Researcher: The surface in question belongs to a Cro/Cl family transcriptional regulator from Morganellaceae, where a nanobody covers a helical patch and two neighbouring strands joined by a turn.

The target sequence is MQKELLSEFVRKNGQGRTAELLGVHQTAISQALRKGRIIYISTNDLGGYEAEEIKPFPNKIKEQLGAPNQHADA

The starting nanobody is EVQLVESGGGLVQPGGSLRLSCAASGGTISTSRVGWFRQAPGKEREFVAAITSFLDDTAYADSVKGRFTISADNSKNTAYLQMNSLKPEDTAVYYCAKLRGRYWSDWGQGTLVTVSS

Modelled complex:
Amino acid sequence: MQKELLSEFVRKNGQGRTAELLGVHQTAISQALRKGRIIYISTNDLGGYEAEEIKPFPNKIKEQLGAPNQHADA
Amino acid sequence: EVQLVESGGGLVQPGGSLRLSCAASGGTISTSRVGWFRQAPGKEREFVAAITSFLDDTAYADSVKGRFTISADNSKNTAYLQMNSLKPEDTAVYYCAKLRGRYWSDWGQGTLVTVSS
Repeated sequence: MQKELLSEFVRKNGQGRTAELLGVHQTAISQALRKGRIIYISTNDLGGYEAEEIKPFPNKIKEQLGAPNQHADA
Repeated sequence: EVQLVESGGGLVQPGGSLRLSCAASGGTISTSRVGWFRQAPGKEREFVAAITSFLDDTAYADSVKGRFTISADNSKNTAYLQMNSLKPEDTAVYYCAKLRGRYWSDWGQGTLVTVSS
């Protein structure tokens, strides 16, 4: 079974169709993408779709990179 | 509500071929996932093949890979299962269904396939 990132699945097919195929509300899709959650879509053993989330352990350490170096004033 | 009607079953010799049809009414299948399942006497219903045609996405049970091909004709609102190289183990009632969220639903009444010498 082929796994695909939720973000790529949505980019190809749209949030609405993705939500319908996964049996969730579209807001669940948009929220997951906005939070940067790592979710894969695949086909289960009954030929339906399933999704699994990869979560770091321990919890993800927030990236410490600040904004790109910007000079004040033009 | 979608209604699904299977057809095309019959008696065939081992090594033969059959094409099953799953005609839909009361709704379109072009944006849905449609699947074929089968149930032999005394056994649990098992997954055979599924298609989401607008994604060009298909899935097959290992036992039928390379022998069965699922397809859809959205203009006829119909899914097909081409079954080649049939074996006695393929003998079953074949059902089509539509995926609704996490569950297969809208089951048809089934079409019998018998593979026997």

Numbering is sequential along each chain. How do they meet?

Modeller: All structures and binding outcomes here are computed, not measured. The binder's R33, T52 and D57 hydrogen-bond to target Y49. Its F47, A50, L99 and W104 gather around the target's L46, G47 and G48, while F54 and L55 rest on the helices.

Researcher: With that as the baseline, what does R to S at position 33 do?

Modeller: The mutant is predicted to bind more weakly, with no reliable pose. In CDR1, R33 lies against target Y49 and hydrogen-bonds to it and the G47 backbone. Serine is probably too short to span both.

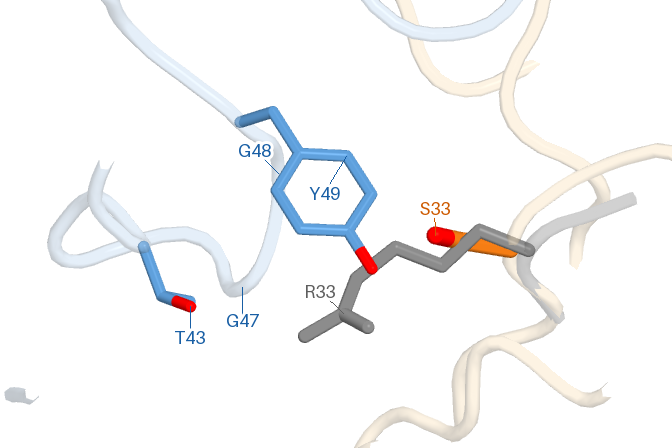
R to S at 33 overlaid on the baseline pose near target G47 and Y49, with the old side chain gray, the new orange and the target blue. Here and below, any dashes link polar atoms that lie close in one sampled model; some don't hold up in repeat predictions, and the text doesn't count them.

Researcher: And T to L at position 52, in CDR2?

Modeller: Predicted binding weakens, and the placement is uncertain. Leucine lacks the hydroxyl that lets threonine hydrogen-bond to target Y49.

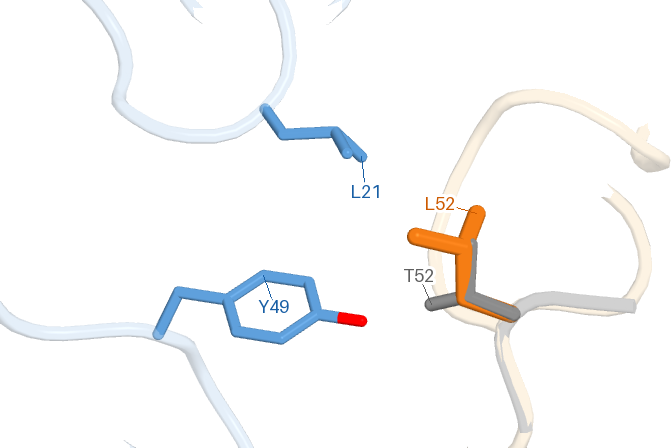
T to L at 52 overlaid on the baseline pose near target L21 and Y49.

Researcher: What about R to K at position 33?

Modeller: It is predicted to bind more weakly, without settling into a clear pose. Lysine keeps the charge, but apparently cannot replace arginine's flat, branched tip in bridging target G47 and Y49.

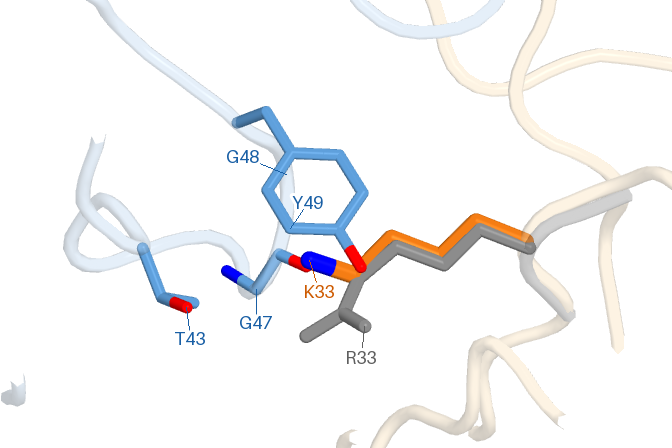
R to K at 33 overlaid on the baseline pose near target G47 and Y49.

Researcher: Take T to I at position 52 with L to F at position 99.

Modeller: Weaker binding is predicted, and the pose is doubtful. The hydroxyl serving target Y49 goes, and a ring replaces the CDR3 leucine lying against target G48. Either could be responsible.

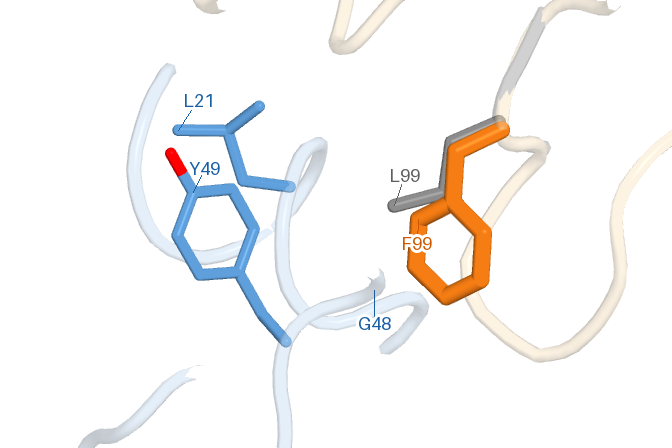
L to F at 99 overlaid on the baseline pose near target G48 and Y49.

Researcher: How about S to A at both positions 32 and 105?

Modeller: Predicted binding is essentially unchanged, so the baseline stays. Neither position, in CDR1 or CDR3, makes lasting contact with the target before or after.

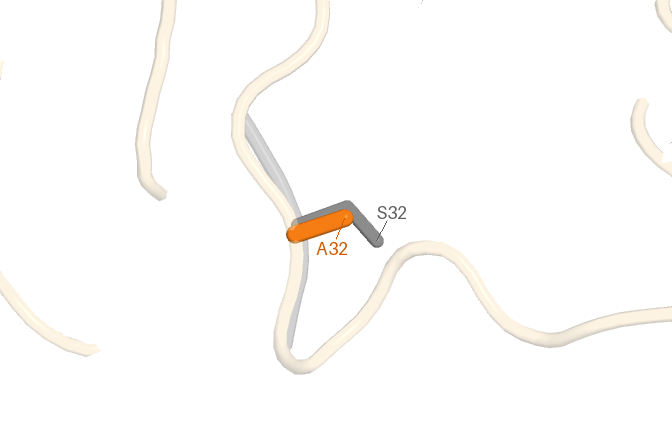
S to A at 32, with no target residue close enough to draw.

Researcher: And L to N at position 99?

Modeller: This mutant is predicted to bind far more tightly and becomes the baseline. Asparagine keeps the contact with target G48 and adds a hydrogen bond to the Y49 backbone, which leucine's side chain cannot make. Binder T31 and S32 also gain hydrogen bonds to target E20, and F54 meets target L21, suggesting a better seat across the whole surface.

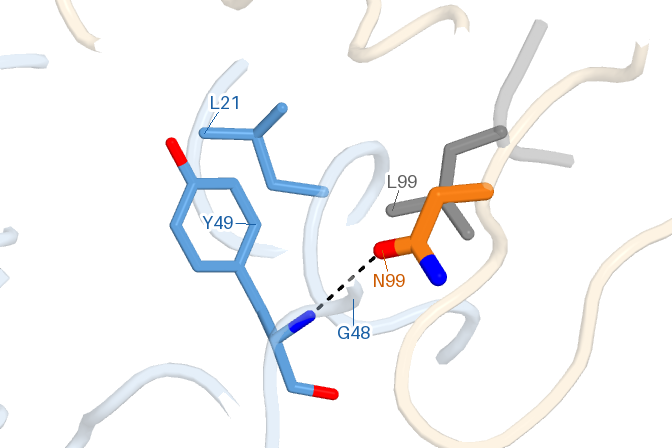
L to N at 99 beside target L21, G48 and Y49.

Researcher: What follows from K to R at position 98, in CDR3?

Modeller: The prediction is weaker binding. K98 forms a salt bridge with target E20, which arginine only grazes, so geometry seems to matter alongside charge. Binder R100 gains contact with target G23, but S32 loses its bond to E20 and T31 its packing on target R17.

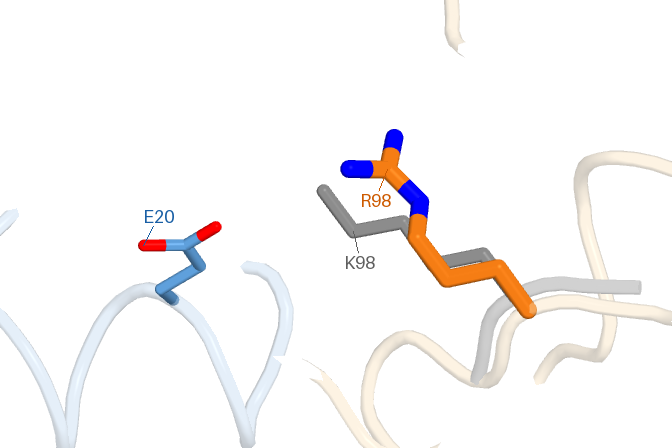
K to R at 98 beside target E20.

Researcher: And W to Y at position 104, also in CDR3?

Modeller: It is predicted to bind much more weakly. Tryptophan hydrogen-bonds to the target's L46 backbone and covers G47 and G48. Tyrosine bonds to the L46 and G47 backbones but packs against L46 instead, while binder G101 gains a backbone bond to target Y49 and R102 a salt bridge to target E50. Those gains do not explain the decline; perhaps the broader ring fits the glycines better.

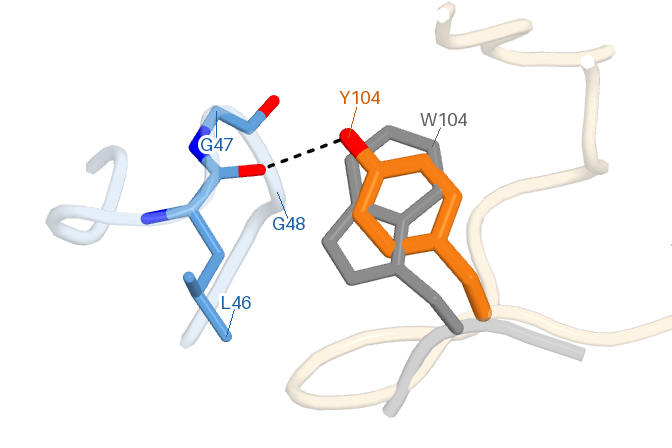
W to Y at 104 beside target L46, G47 and G48.

Researcher: What about T to I at position 52 alone?

Modeller: Predicted binding is far weaker, and no dependable pose emerges. T52 both touches and hydrogen-bonds to target Y49. Isoleucine keeps the branched shape but, like leucine, is larger and lacks the hydroxyl, suggesting a need for a small polar group.

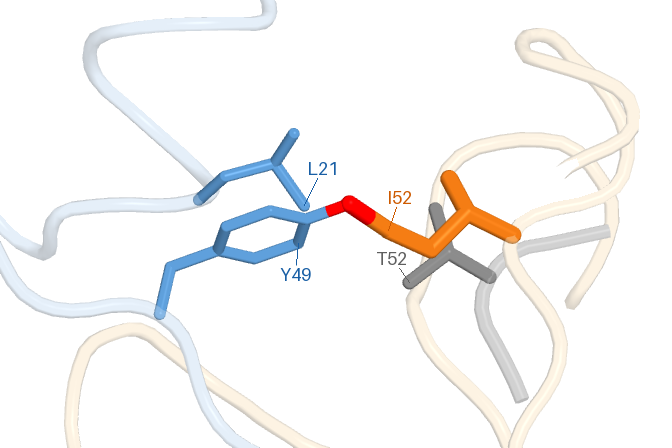
T to I at 52 beside target L21 and Y49.

Researcher: Consider T to S at position 28 with S to A at position 32.

Modeller: The pair is predicted to bind more tightly, and both CDR1 substitutions join the baseline. Position 28, previously without steady contact, now brushes target E20. Position 32 trades its hydrogen bond to E20 for light contact with E20 and L21. These contacts do not explain the gain, and neither substitution can be credited alone.

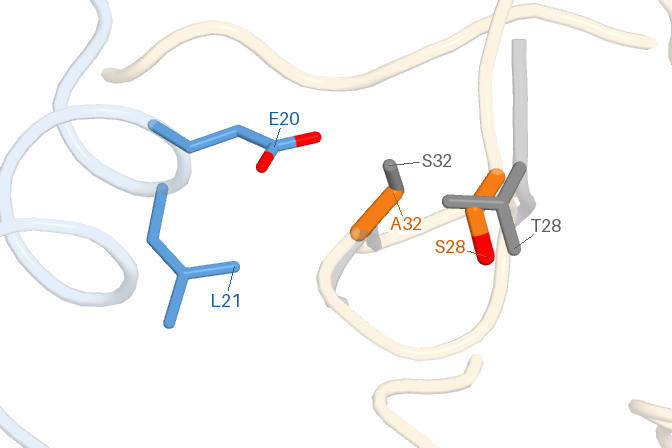
S to A at 32 and T to S at 28 beside target E20 and L21.

Researcher: And T to L at position 31 with R to Q at position 33?

Modeller: Much weaker binding is expected, with the pose unresolved. T31 rests on target R17 and hydrogen-bonds to E20, a bond leucine cannot supply. Glutamine may fall short of arginine's reach to target G47 and Y49. Their effects cannot be separated.

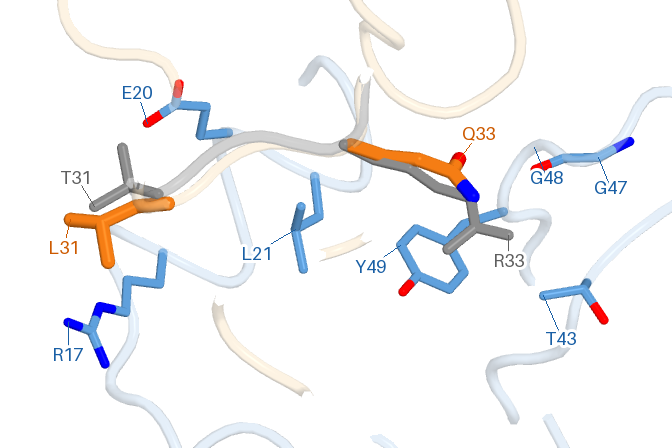
T to L at 31 and R to Q at 33 overlaid on the baseline pose near target R17, E20, G47 and Y49.

Researcher: What about R to K at position 100 with W to Y at position 104?

Modeller: Together they are predicted to bind more weakly. In CDR3, R100 skims target E20 through G23, and lysine skims the same stretch minus E20. Tyrosine bonds to the target backbone from L46 to G48 but loses the packing on G47. Its earlier result makes it the likelier cause.

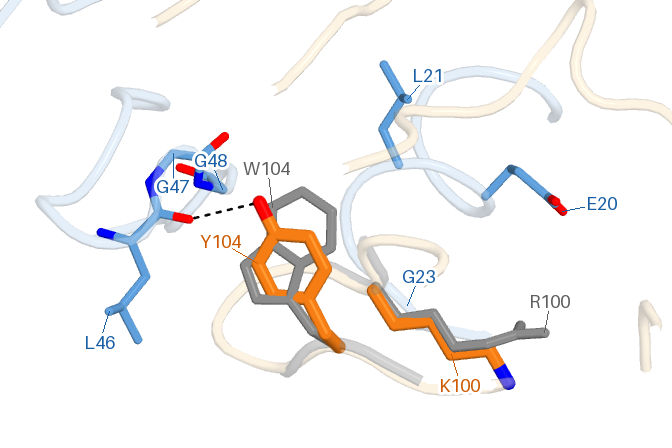
W to Y at 104 and R to K at 100 near target L21, G23 and L46 to G48.

Researcher: And D to N at position 57, in CDR2?

Modeller: Binding is predicted to weaken. The hydrogen bond to target Y49 fades to a slight touch, and binder R33 loses its bond to Y49 too. The negative charge may help position that arginine.

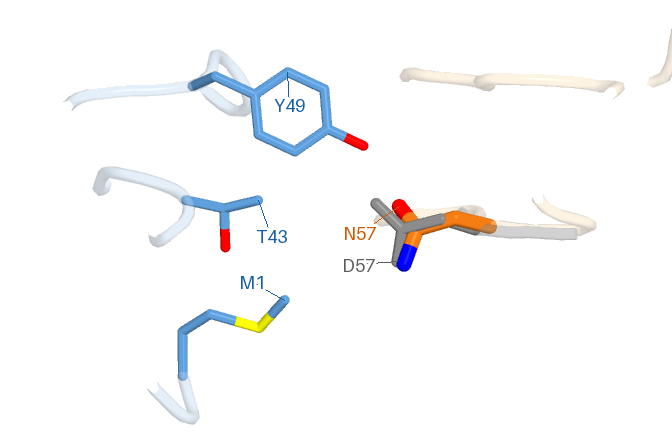
D to N at 57 beside target M1, T43 and Y49.

Researcher: Take R to S at position 33 with R to V at position 102.

Modeller: This mutant is predicted to bind far more weakly and cannot be placed reliably. In CDR3, R102 lies against target E50 and pairs backbone to backbone with Y49. Valine could in principle keep that pairing, but its effect is obscured by the loss of R33, already unfavorable alone.

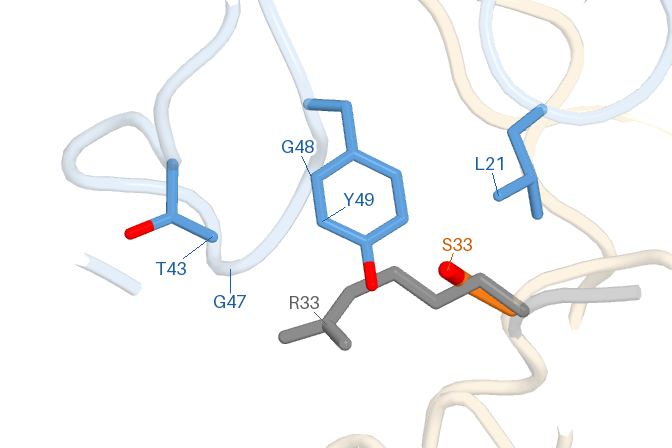
R to S at 33 overlaid on the baseline pose near target G47 and Y49.

Researcher: What does F to S at position 54 do?

Modeller: It lowers predicted affinity. The CDR2 ring covers target N13, R17 and L21, whereas serine just reaches N13. Binder L55 and D57 pick up target N13 and M1, but T31 loses its bond to target E20 and T52 its contact with L21. The ring probably steadies this helical side.

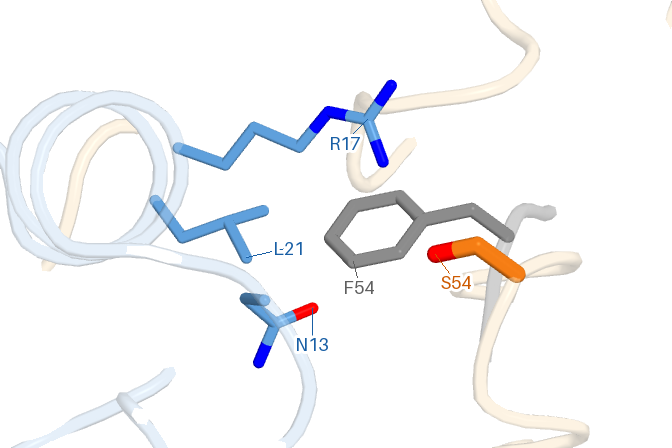
F to S at 54 beside target N13, R17 and L21.

Researcher: And R to K at position 33 with N to Y at position 99?

Modeller: Far weaker binding is predicted, with no trustworthy pose. Both original residues hydrogen-bond to target Y49, one through its backbone. Tyrosine may crowd target G48, but lysine at 33 is unfavorable by itself, so tyrosine's share is unknown.

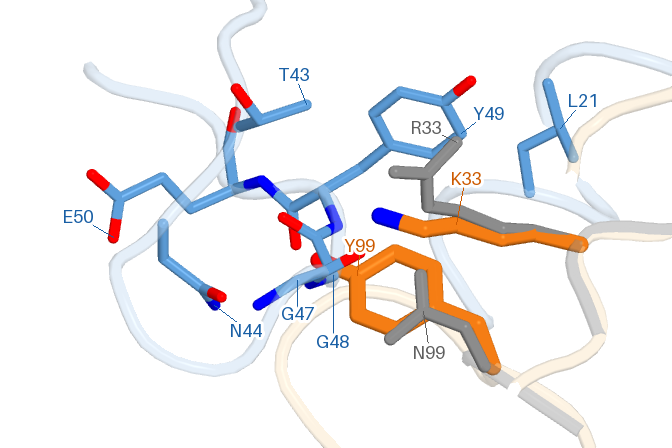
R to K at 33 and N to Y at 99 overlaid on the baseline pose near target G47 to Y49.

Researcher: How about A to S at position 32 with W to Y at position 104?

Modeller: The combination is expected to bind more weakly. Serine regains its hydrogen bond to target E20, but binder T31 loses its own. Tyrosine again trades packing on target G47 for extra backbone bonds, so serine cannot be singled out.

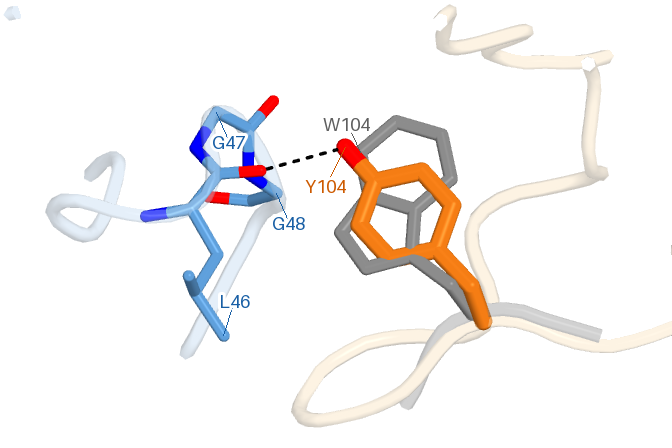
W to Y at 104 beside target L46, G47 and G48.

Researcher: And R to I at position 100?

Modeller: Predicted binding is weaker. Both side chains merely brush the target around E20 to G23, but binder K98 loses its packing on E20. The effect may be indirect, or reflect less positive charge near that glutamate.

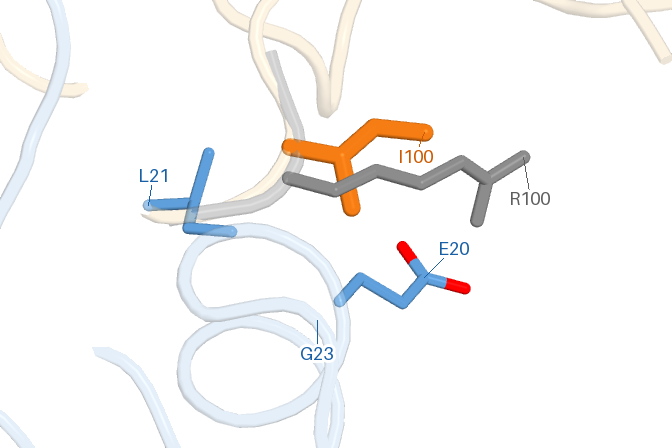
R to I at 100 beside target E20, L21 and G23.

Researcher: What about A to L at position 50, in CDR2?

Modeller: It is predicted to bind much more weakly, and its pose is uncertain. Alanine lightly touches target G47, where there is probably no room for leucine.

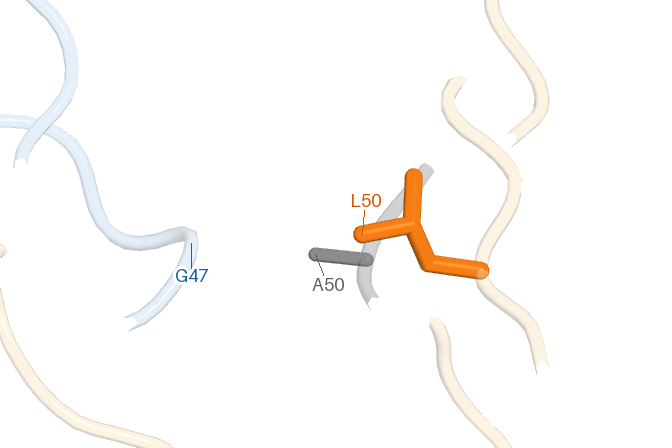
A to L at 50 beside target G47.

Researcher: Which design comes out best overall?

Modeller: The one carrying T to S at position 28, S to A at position 32 and L to N at position 99. It has a confidently modelled interface and is predicted to bind far more tightly than the start.

Its sequence is EVQLVESGGGLVQPGGSLRLSCAASGGSISTARVGWFRQAPGKEREFVAAITSFLDDTAYADSVKGRFTISADNSKNTAYLQMNSLKPEDTAVYYCAKNRGRYWSDWGQGTLVTVSS

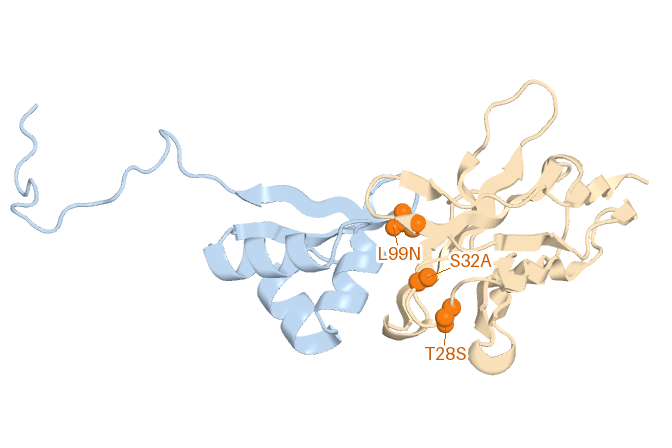
The final complex, with the target pale blue, the binder pale orange and the substituted side chains as orange spheres.

Researcher: So what does this target want from a binder?

Modeller: The predictions favor a polar network around target Y49: the binder's arginine at 33, threonine at 52 and aspartate at 57, with asparagine at 99 reaching the backbone. Over the target's L46 to G48 turn, they favor tryptophan at 104 and a small residue at 50. On the helical side, they favor an aromatic ring at 54 against target L21, and lysine at 98 and arginine at 100 near target E20, which binder T31 also hydrogen-bonds. They argue against extra bulk at 50, hydrophobic replacements at 52, and seemingly conservative swaps at 33, 57, 98 and 104, even when those add hydrogen bonds.